The target was a peptidoglycan binding-like domain-containing protein from Streptomyces.

Target sequence: MRDPTAPPALGRGDRGPDVVELELRLTQLGLYGRQPRGTYNEGVEDAVMRYQWTRGIRPDDYGVYDAETRQRLESETTAP

Starting nanobody, numbered sequentially along the chain: QVQLVESVGGLVQPGDSLRLSCAASGPVSSIPEYAWFRQVPGKEREFVSHISRDGDTDYADSVEGRFTISRDSAKRTVYLQMNTLAPEDTAAYYCAALIREVKSPGDYTIKDSWGQGTLVTVSS

Computed backbone of the complex, before any changes:
């Protein structure tokens, strides 16, 4: 269940339209090549990890779509 | 802890090619993701190239078409073939890896490891 006061971090096992949006934004950058499934699986985690790494983001947990990562990704992509 | 050791870089002239290698040693329980970064003194470290666990590659725009990342999983070695080198490619080049470290069945952490860097100088 998400905290409605701020966008929650996404991680392994999360599902839903927020994950679909993440998949589509990563696809815009060429970091994700599969059809969006709306499930935060190992493939999504790997793509988020690579995004963080290649942008110099030093998160507490690699592969977790946290607020800093979301802010940066949204600045580089268009809303799908 | 995984250690990464880059090959010796070099001094080359514009238009030359150079191949860097990076050997990984230590406890590696899964196929790492590998990348190359570079840093010009006084500037931020920048991404150069990446190869995923599945072998998919990615490149910074400034090097695409000139540089090629590859790996030999049996030798635990990643390579960077640098063609058509120009003075703006002068930098310290770093090999890096991201590795899943399994803590228990179904539970892992992702750790990075970095090489010491190797200098590539392209004369101007």
């Amino acid at each position: 269940m998400r905290d409605p006061t701020a966008p929650p971090a996404l991680g392994r096992g999360d599902r839903g339209p927020d994950v679909v949006e993440l998949e589509l934004r990563l696809t815009q950058l060429g970091l994700y090549g599969r059809q969006p499934r709306g499930t935060y699986n190992e493939g999504v985690e790997d793509a988020v990890m690579r995004y963080q790494w290649t942008r110099g983001i030093r998160p507490d947990d690699y592969g977790v779509y946290d607020a800093e990562t979301r802010q940066r990704l949204e600045s580089e992509t268009t809303a799908p | 802890q995984v250690q990464l050791v880059e090959s010796v870089g070099g001094l080359v002239q514009p238009g030359d090619s150079l191949r860097l290698s990076c050997a990984a040693s230590g406890p590696v329980s899964s196929i790492p993701e590998y990348a190359w970064f570079r840093q010009v003194p006084g500037k931020e470290r920048e991404f150069v190239s990446h190869i995923s666990r599945d072998g998919d590659t990615d490149y910074a725009d400034s090097v695409e078409g000139r540089f090629t990342i590859s790996r030999d999983s049996a030798k635990r070695t990643v390579y960077l073939q640098m063609n058509t080198l120009a003075p703006e490619d002068t930098a310290a080049y770093y090999c890096a890896a991201l590795i899943r470290e399994v803590k228990s069945p179904g539970d892992y952490t992702i750790k990075d490891s970095w090489g010491q860097g190797t200098l590539v100088t392209v004369s101007s």

All structures and binding outcomes described here came from computation, not measurement.

The first mutant carried D112T in the binder's CDR3. The starting design could not be placed reliably on the target, so Asp112 had no known partners. Computed against the start, the substitution was negative for binding. The mutant, which gave up a negative charge for a small hydroxyl side chain, was just as hard to place, leaving no contacts to explain the drop.

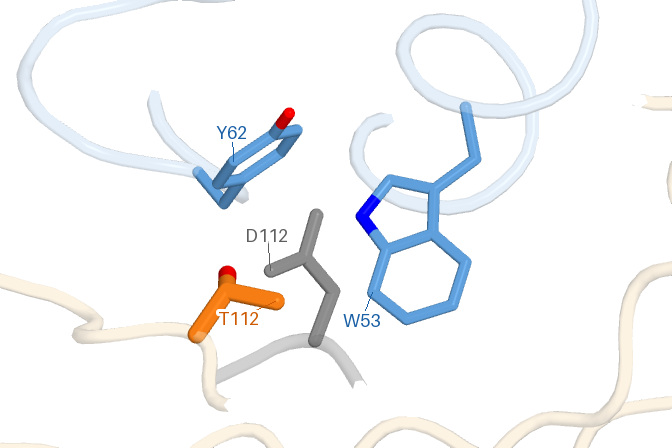
D112T is shown near target Trp53 and Tyr62, with the old side chain gray, the new one orange and target residues blue. Throughout, dashed lines are the polar contacts of just the one model drawn; the description keeps to bonds found in a majority of the models.

Next came L98Y, R100H and D112M, at CDR3 positions with no established contacts. Binding-wise, this variant was predicted to be impaired. It added an aromatic ring and removed two charges, but its position stayed uncertain, and no single substitution could be blamed.

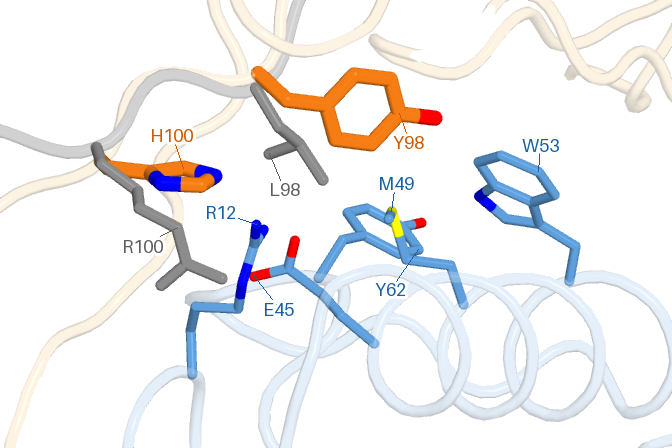
L98Y and R100H are shown with target Arg12, Glu45, Met49, Trp53 and Tyr62, the old binder overlaid on the new pose.

D58E lengthened the binder's Asp58, a CDR2 residue whose partners were also unknown. The prediction flagged it as probably neutral for affinity. Glutamate keeps the charge and adds only one carbon, perhaps too small a change to matter. The pose remained unresolved.

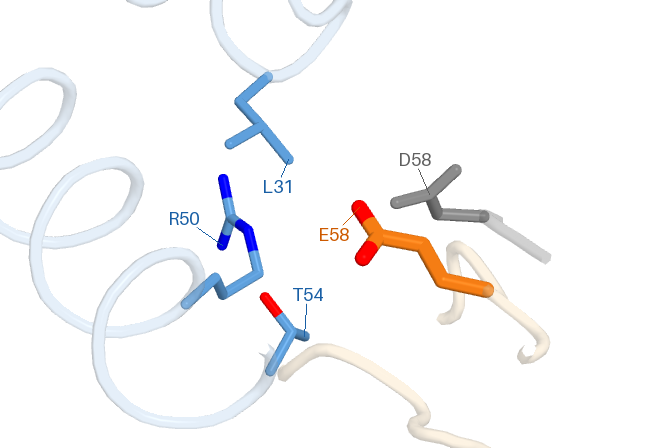
D58E is shown beside target Leu31, Arg50 and Thr54.

R100N replaced the long, positive Arg100 in CDR3, still without assigned contacts, with a short neutral amide. Relative to the start, it was computed to be negative for binding. No dependable pose emerged. Both mutants lacking this arginine had now fallen behind, suggesting that its charge or reach was useful.

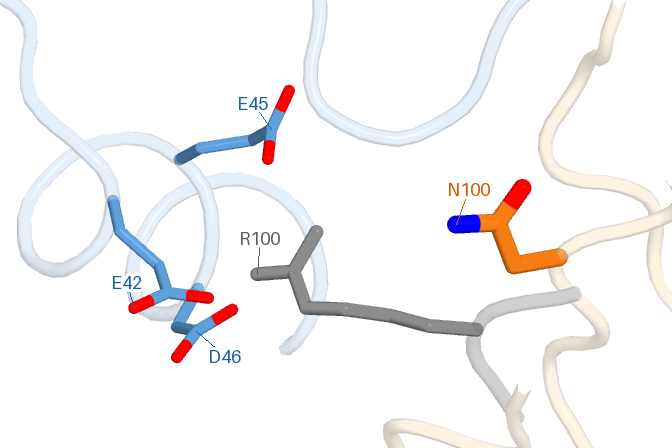
R100N is shown near target Glu42, Glu45 and Asp46.

The following mutant combined R53M in CDR2 with Y108V and D112P in CDR3, none of which had a known partner. Its predicted binding was impaired. With two charges and an aromatic ring removed together, and no trustworthy placement, the cause could not be identified.

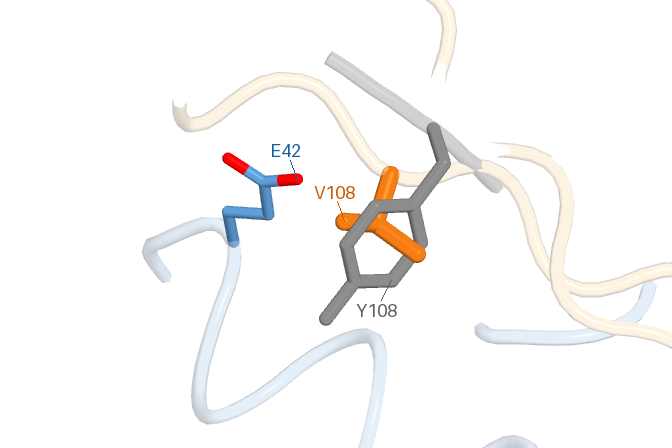
Y108V is shown near target Glu42, with the old binder superimposed on the new pose.

H50L in CDR2 came with G106A and D112S in CDR3, again at positions without defined contacts. The model indicated little change in affinity. This mutant could be placed, however: the binder's Leu50 lay against target Arg50, Ser112 grazed target Tyr62, and Ala106 made no lasting contact. A clearer pose did not by itself mean better predicted binding, and the starting design remained the current lead.

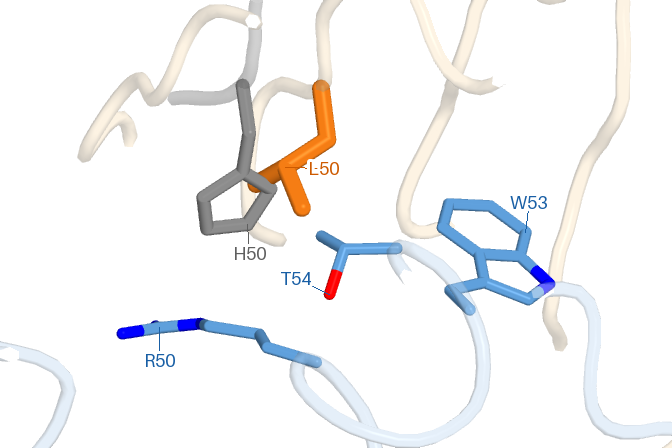
H50L is shown with target Arg50, Trp53 and Thr54.

D112P was then tried alone, replacing the unplaced CDR3 aspartate with backbone-restricting proline. The computed comparison was flat for binding, and the pose was still uncertain. This suggested that the earlier triple mutant had suffered from R53M, Y108V or the combination, rather than from proline alone.

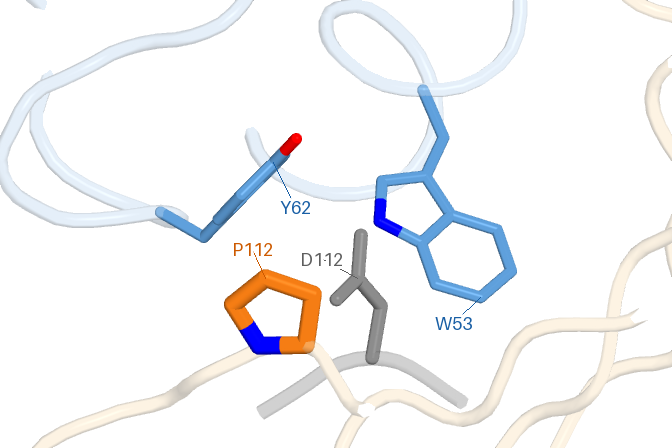
D112P is shown near target Trp53 and Tyr62.

R53H put a shorter, mostly neutral ring in place of the binder's Arg53 in CDR2, whose contacts were undefined. In predicted binding, the variant was essentially unchanged. It could not be placed either, but the result hinted that a full positive charge was dispensable here.

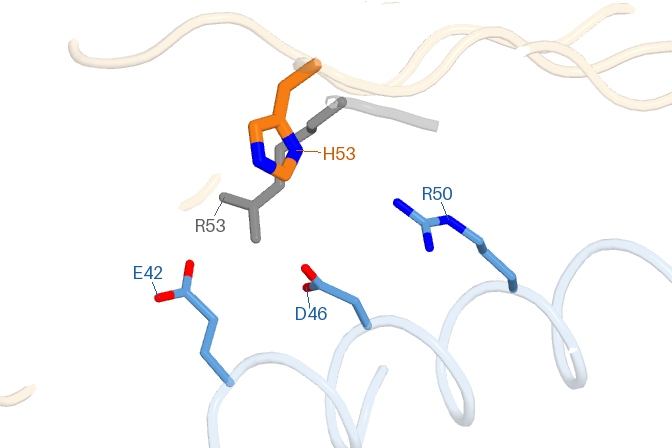
R53H is shown alongside target Glu42, Asp46 and Arg50.

I110V trimmed one carbon from CDR3's Ile110, which had no assigned partner. It was flagged as having little expected effect on affinity. Valine preserves the branched, nonpolar character, though without a settled pose its fit could not be judged.

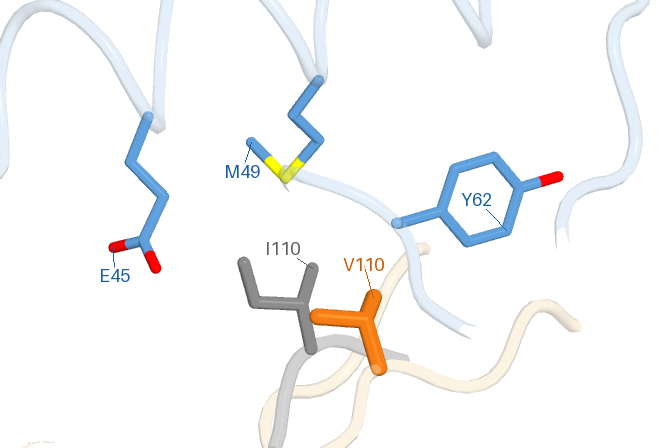
I110V is shown with target Glu45, Met49 and Tyr62.

P32R exchanged Pro32 in CDR1, also without known contacts, for a long positive side chain. Computed against the start, it was positive for binding, and this mutant became the current lead. The complex now had a credible pose, with the binder's Arg32 forming a salt bridge to target Asp46. That residue shares an acidic helical surface with Glu42 and Glu45, so arginine probably supplied a charged anchor that proline could not.

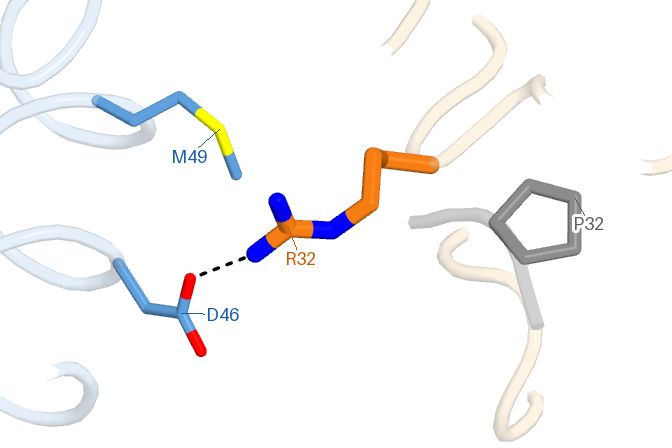
P32R is shown beside target Asp46 and Met49.

The next mutant carried E33I, S52L and D112N. In the current lead, Glu33 in CDR1 had formed a salt bridge with target Arg50 and rested against Met49 and Trp53. Ser52 in CDR2 had brushed that same arginine, while Asp112 had paired with target Arg58 and both hydrogen-bonded to and leaned on Tyr62. Predicted binding was severely impaired, and the reliable pose disappeared. Removing two salt bridges while adding bulk at position 52 may have been too much at once, but the effects could not be separated.

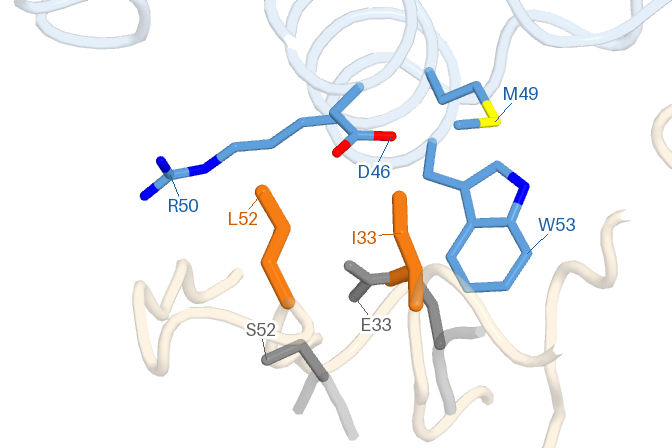
E33I and S52L are shown with target Asp46, Met49, Arg50 and Trp53.

Y34T in CDR1, H50D in CDR2 and K103L in CDR3 followed. Of the old residues, only His50 had consistently touched the target, lying against its Arg50. The prediction flagged an affinity gain, and all three substitutions were carried forward. The binder's Asp50 made a salt bridge to target Arg50 and a hydrogen bond to Trp53, while Arg32 gained contact with target Met49. Thr34 and Leu103 made no persistent contacts, so the aspartate seemed the likeliest contributor, although this mutant alone could not establish that.

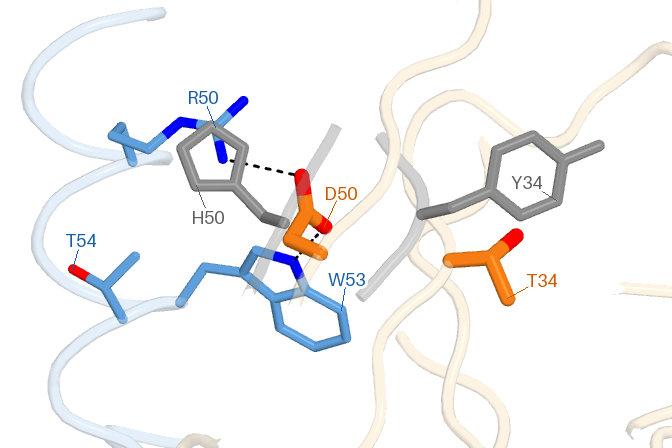
H50D and Y34T are shown with target Arg50, Trp53 and Thr54.

D50H restored histidine in place of the aspartate that had bonded to target Arg50 and Trp53. Compared with the current lead, the computed effect was negative for binding. His50 still lay against the arginine but formed neither bond. Because Thr34 and Leu103 stayed in place, this reversal isolated the value of Asp50, most likely its negative charge facing a positive partner.

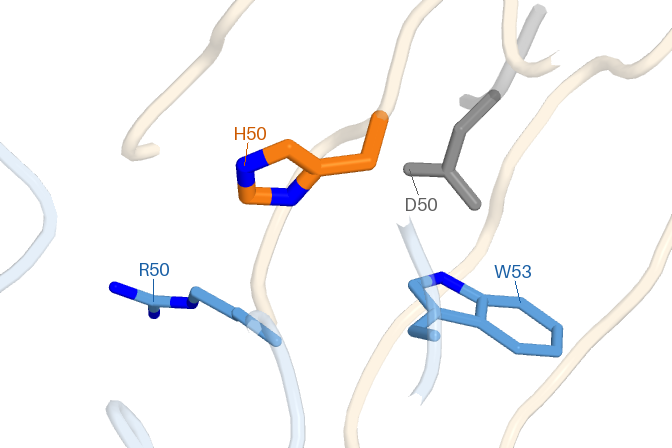
D50H is shown beside target Arg50 and Trp53.

R32L, D50Y and K111V each replaced a charged binder residue. Arg32 had engaged target Asp46 and Met49, and Asp50 had held target Arg50 and Trp53. Lys111 in CDR3 had paired with target Asp61 and hydrogen-bonded to the backbone of Asp60. Binding-wise, the variant was modelled as impaired.

Leu32 only grazed target Met49, and Val111 only grazed Tyr62. Tyr50 covered target Arg50, Trp53 and Thr54 without a salt bridge. The binder's Ile110 also lost its backbone hydrogen bond to target Tyr62, and Trp114 left target Arg58. The added nonpolar surface, and a new bridge from binder Arg100 to target Glu42, apparently could not repay the lost charge pairs.

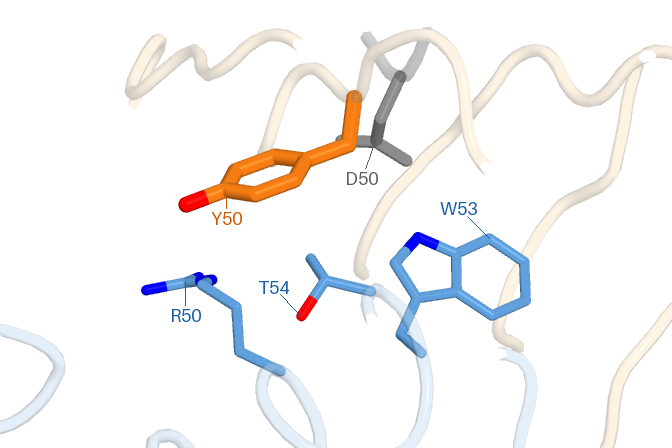
D50Y is shown with target Arg50, Trp53 and Thr54.

L98T, G106H and I110P all fell in CDR3. Leu98 had nestled against target Met49, Trp53 and Tyr62, whereas Gly106 had no regular partner. Ile110 had touched Met49 and Tyr62 and shared a backbone hydrogen bond with the latter. The mutant was flagged for a large predicted loss of affinity and could no longer be placed reliably. Threonine offers less nonpolar surface than leucine, and proline lacks the backbone NH needed to donate a hydrogen bond. Either could have undermined this patch, and replacing the flexible glycine might have added strain.

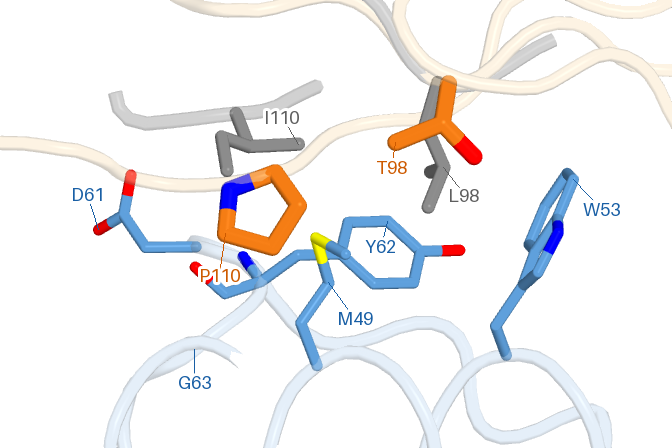
I110P and L98T are shown with target Met49, Trp53, Asp61, Tyr62 and Gly63, the mutant overlaid on the earlier design's pose.

A97K, L98I and D107Q also altered CDR3. Ala97 had lightly touched target Trp53, Leu98 had sat against Met49, Trp53 and Tyr62, and Asp107 had no stable contact. Computed against the current lead, the set was strongly negative for binding. Yet each new residue kept much the same contacts, and binder Arg100 gained a bridge to target Glu42, so the contacts did not explain the loss. A bulky lysine at the loop's base, or isoleucine's different branching, may have strained the binder.

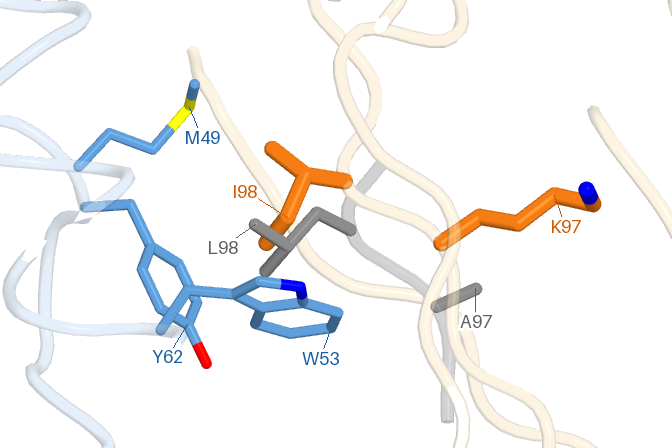
L98I and A97K are shown with target Met49, Trp53 and Tyr62.

D58Y put an aromatic ring in place of the binder's Asp58, which had only skimmed target Thr54. Predicted binding improved, making this mutant the current lead. Tyr58 spread across target Leu31, Arg50 and Thr54. Binder Asp56 gained a salt bridge to target Arg50, and Ile110 a hydrogen bond involving the backbone at target Asp61, although the Lys111 bridge to Asp61 and the Trp114 contact with target Arg58 were lost. The broad ring probably covered a surface that aspartate could scarcely reach. Glutamate had made no difference here, though in the poorly placed starting design.

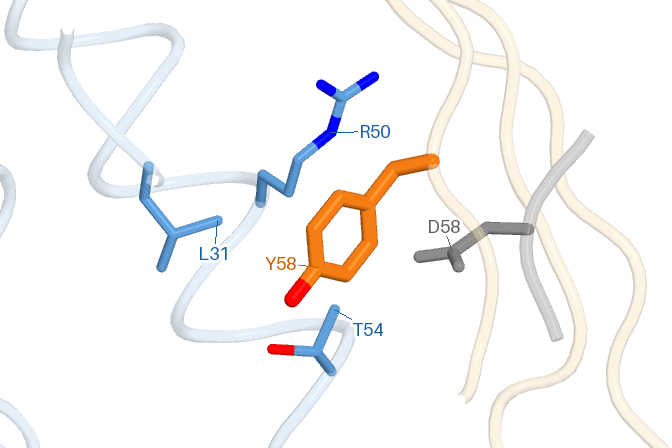
D58Y is shown against target Leu31, Arg50 and Thr54.

Another mutant combined D56I, Y58I and Y108F. In CDR2, Asp56 had held target Arg50 through a salt bridge and a backbone hydrogen bond, and Tyr58 had covered Leu31, Arg50 and Thr54. In CDR3, Tyr108 had rested on and hydrogen-bonded to target Arg12 and Glu45. The prediction flagged a steep fall in affinity.

Ile56 had no lasting contact, Ile58 reached only target Thr54, and Phe108, lacking the hydroxyl, kept only a faint touch on its partners. Binder Arg32 also lost a bridge to target Glu45 and its contact with Met49, and Asp50 lost its bridge to target Arg50. The interface seemed to have loosened broadly, with no one substitution shown to be responsible.

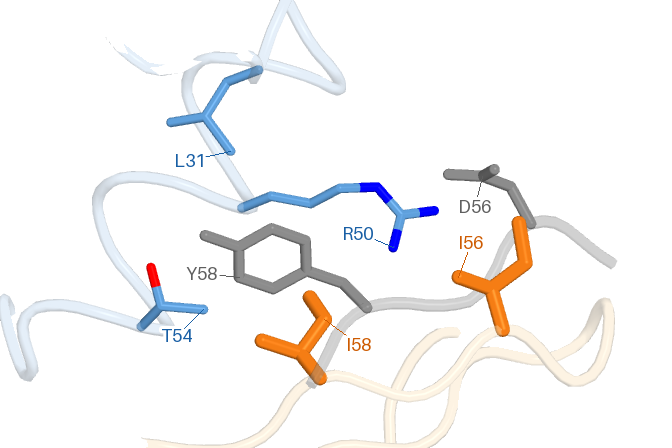
Y58I and D56I are shown with target Leu31, Arg50 and Thr54.

E33I, T109I and D112A were then tried together. Binder Glu33 had paired with target Arg50 and touched Met49, and Thr109 in CDR3 had brushed target Asp61. Asp112 had bridged to target Arg58 and met Tyr62 through both packing and a hydrogen bond. The computed result was positive for binding, and all three were kept.

Ile33 settled against target Trp53, Ile109 against Asp61, and Ala112 against Tyr62. Two salt bridges were gone, as in the earlier mutant containing E33I, but this time Asp50 and Asp56 were paired with target Arg50. That may have freed position 33 for nonpolar contact. The absence of S52L could also have mattered, and no substitution could be credited individually.

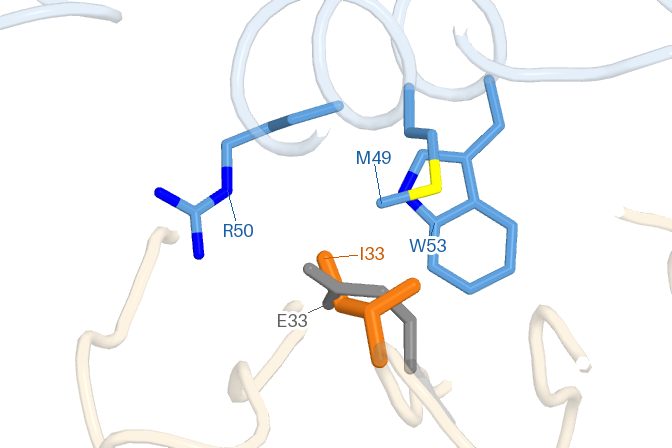
E33I is shown with target Met49, Arg50 and Trp53.

This last mutant was the best overall, with a confidently modelled interface and far better predicted binding than the start. It carried P32R, E33I, Y34T, H50D, D58Y, K103L, T109I and D112A.

Final sequence: QVQLVESVGGLVQPGDSLRLSCAASGPVSSIRITAWFRQVPGKEREFVSDISRDGDTYYADSVEGRFTISRDSAKRTVYLQMNTLAPEDTAAYYCAALIREVLSPGDYIIKASWGQGTLVTVSS

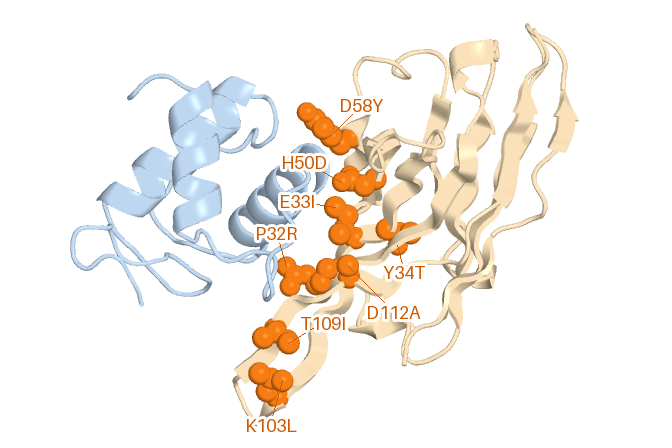
The whole final complex is shown with the target pale blue, the binder pale orange and side chains that differ from the start as orange spheres.

For this target, the predictions favor a nonpolar center flanked by matched charges. The center is target Met49, Trp53 and Tyr62. Binder Leu98 reached all three, while Ile33, Ala35 and the framework residues Phe37 and Phe47 gathered around Trp53. Ile110 and Ala112 lay against Tyr62, with Ile110 adding backbone hydrogen bonds there and at Asp61, which Ile109 also touched.

The best-supported choices, each tested singly, are arginine at binder position 32, aspartate at 50 and tyrosine at 58. Arg32 matched the target's acidic Glu42, Glu45 and Asp46, despite lying near the like-charged Arg12. Asp50, joined by Asp56, matched target Arg50, and Tyr58 covered the neighboring Leu31 and Thr54. A tyrosine at binder position 108 also appears useful for its hydrogen bond to target Glu45.

The predictions argue against neutral residues at binder position 50. Evidence from combined substitutions also cautions against nonpolar residues at 32 or 56, loss of the ring at 58, bulk at 52 or 97, replacing Leu98, and proline at 110. Not every salt bridge needs preserving, since the best design gave up those at 33, 111 and 112 while keeping its charged anchors at 32, 50 and 56.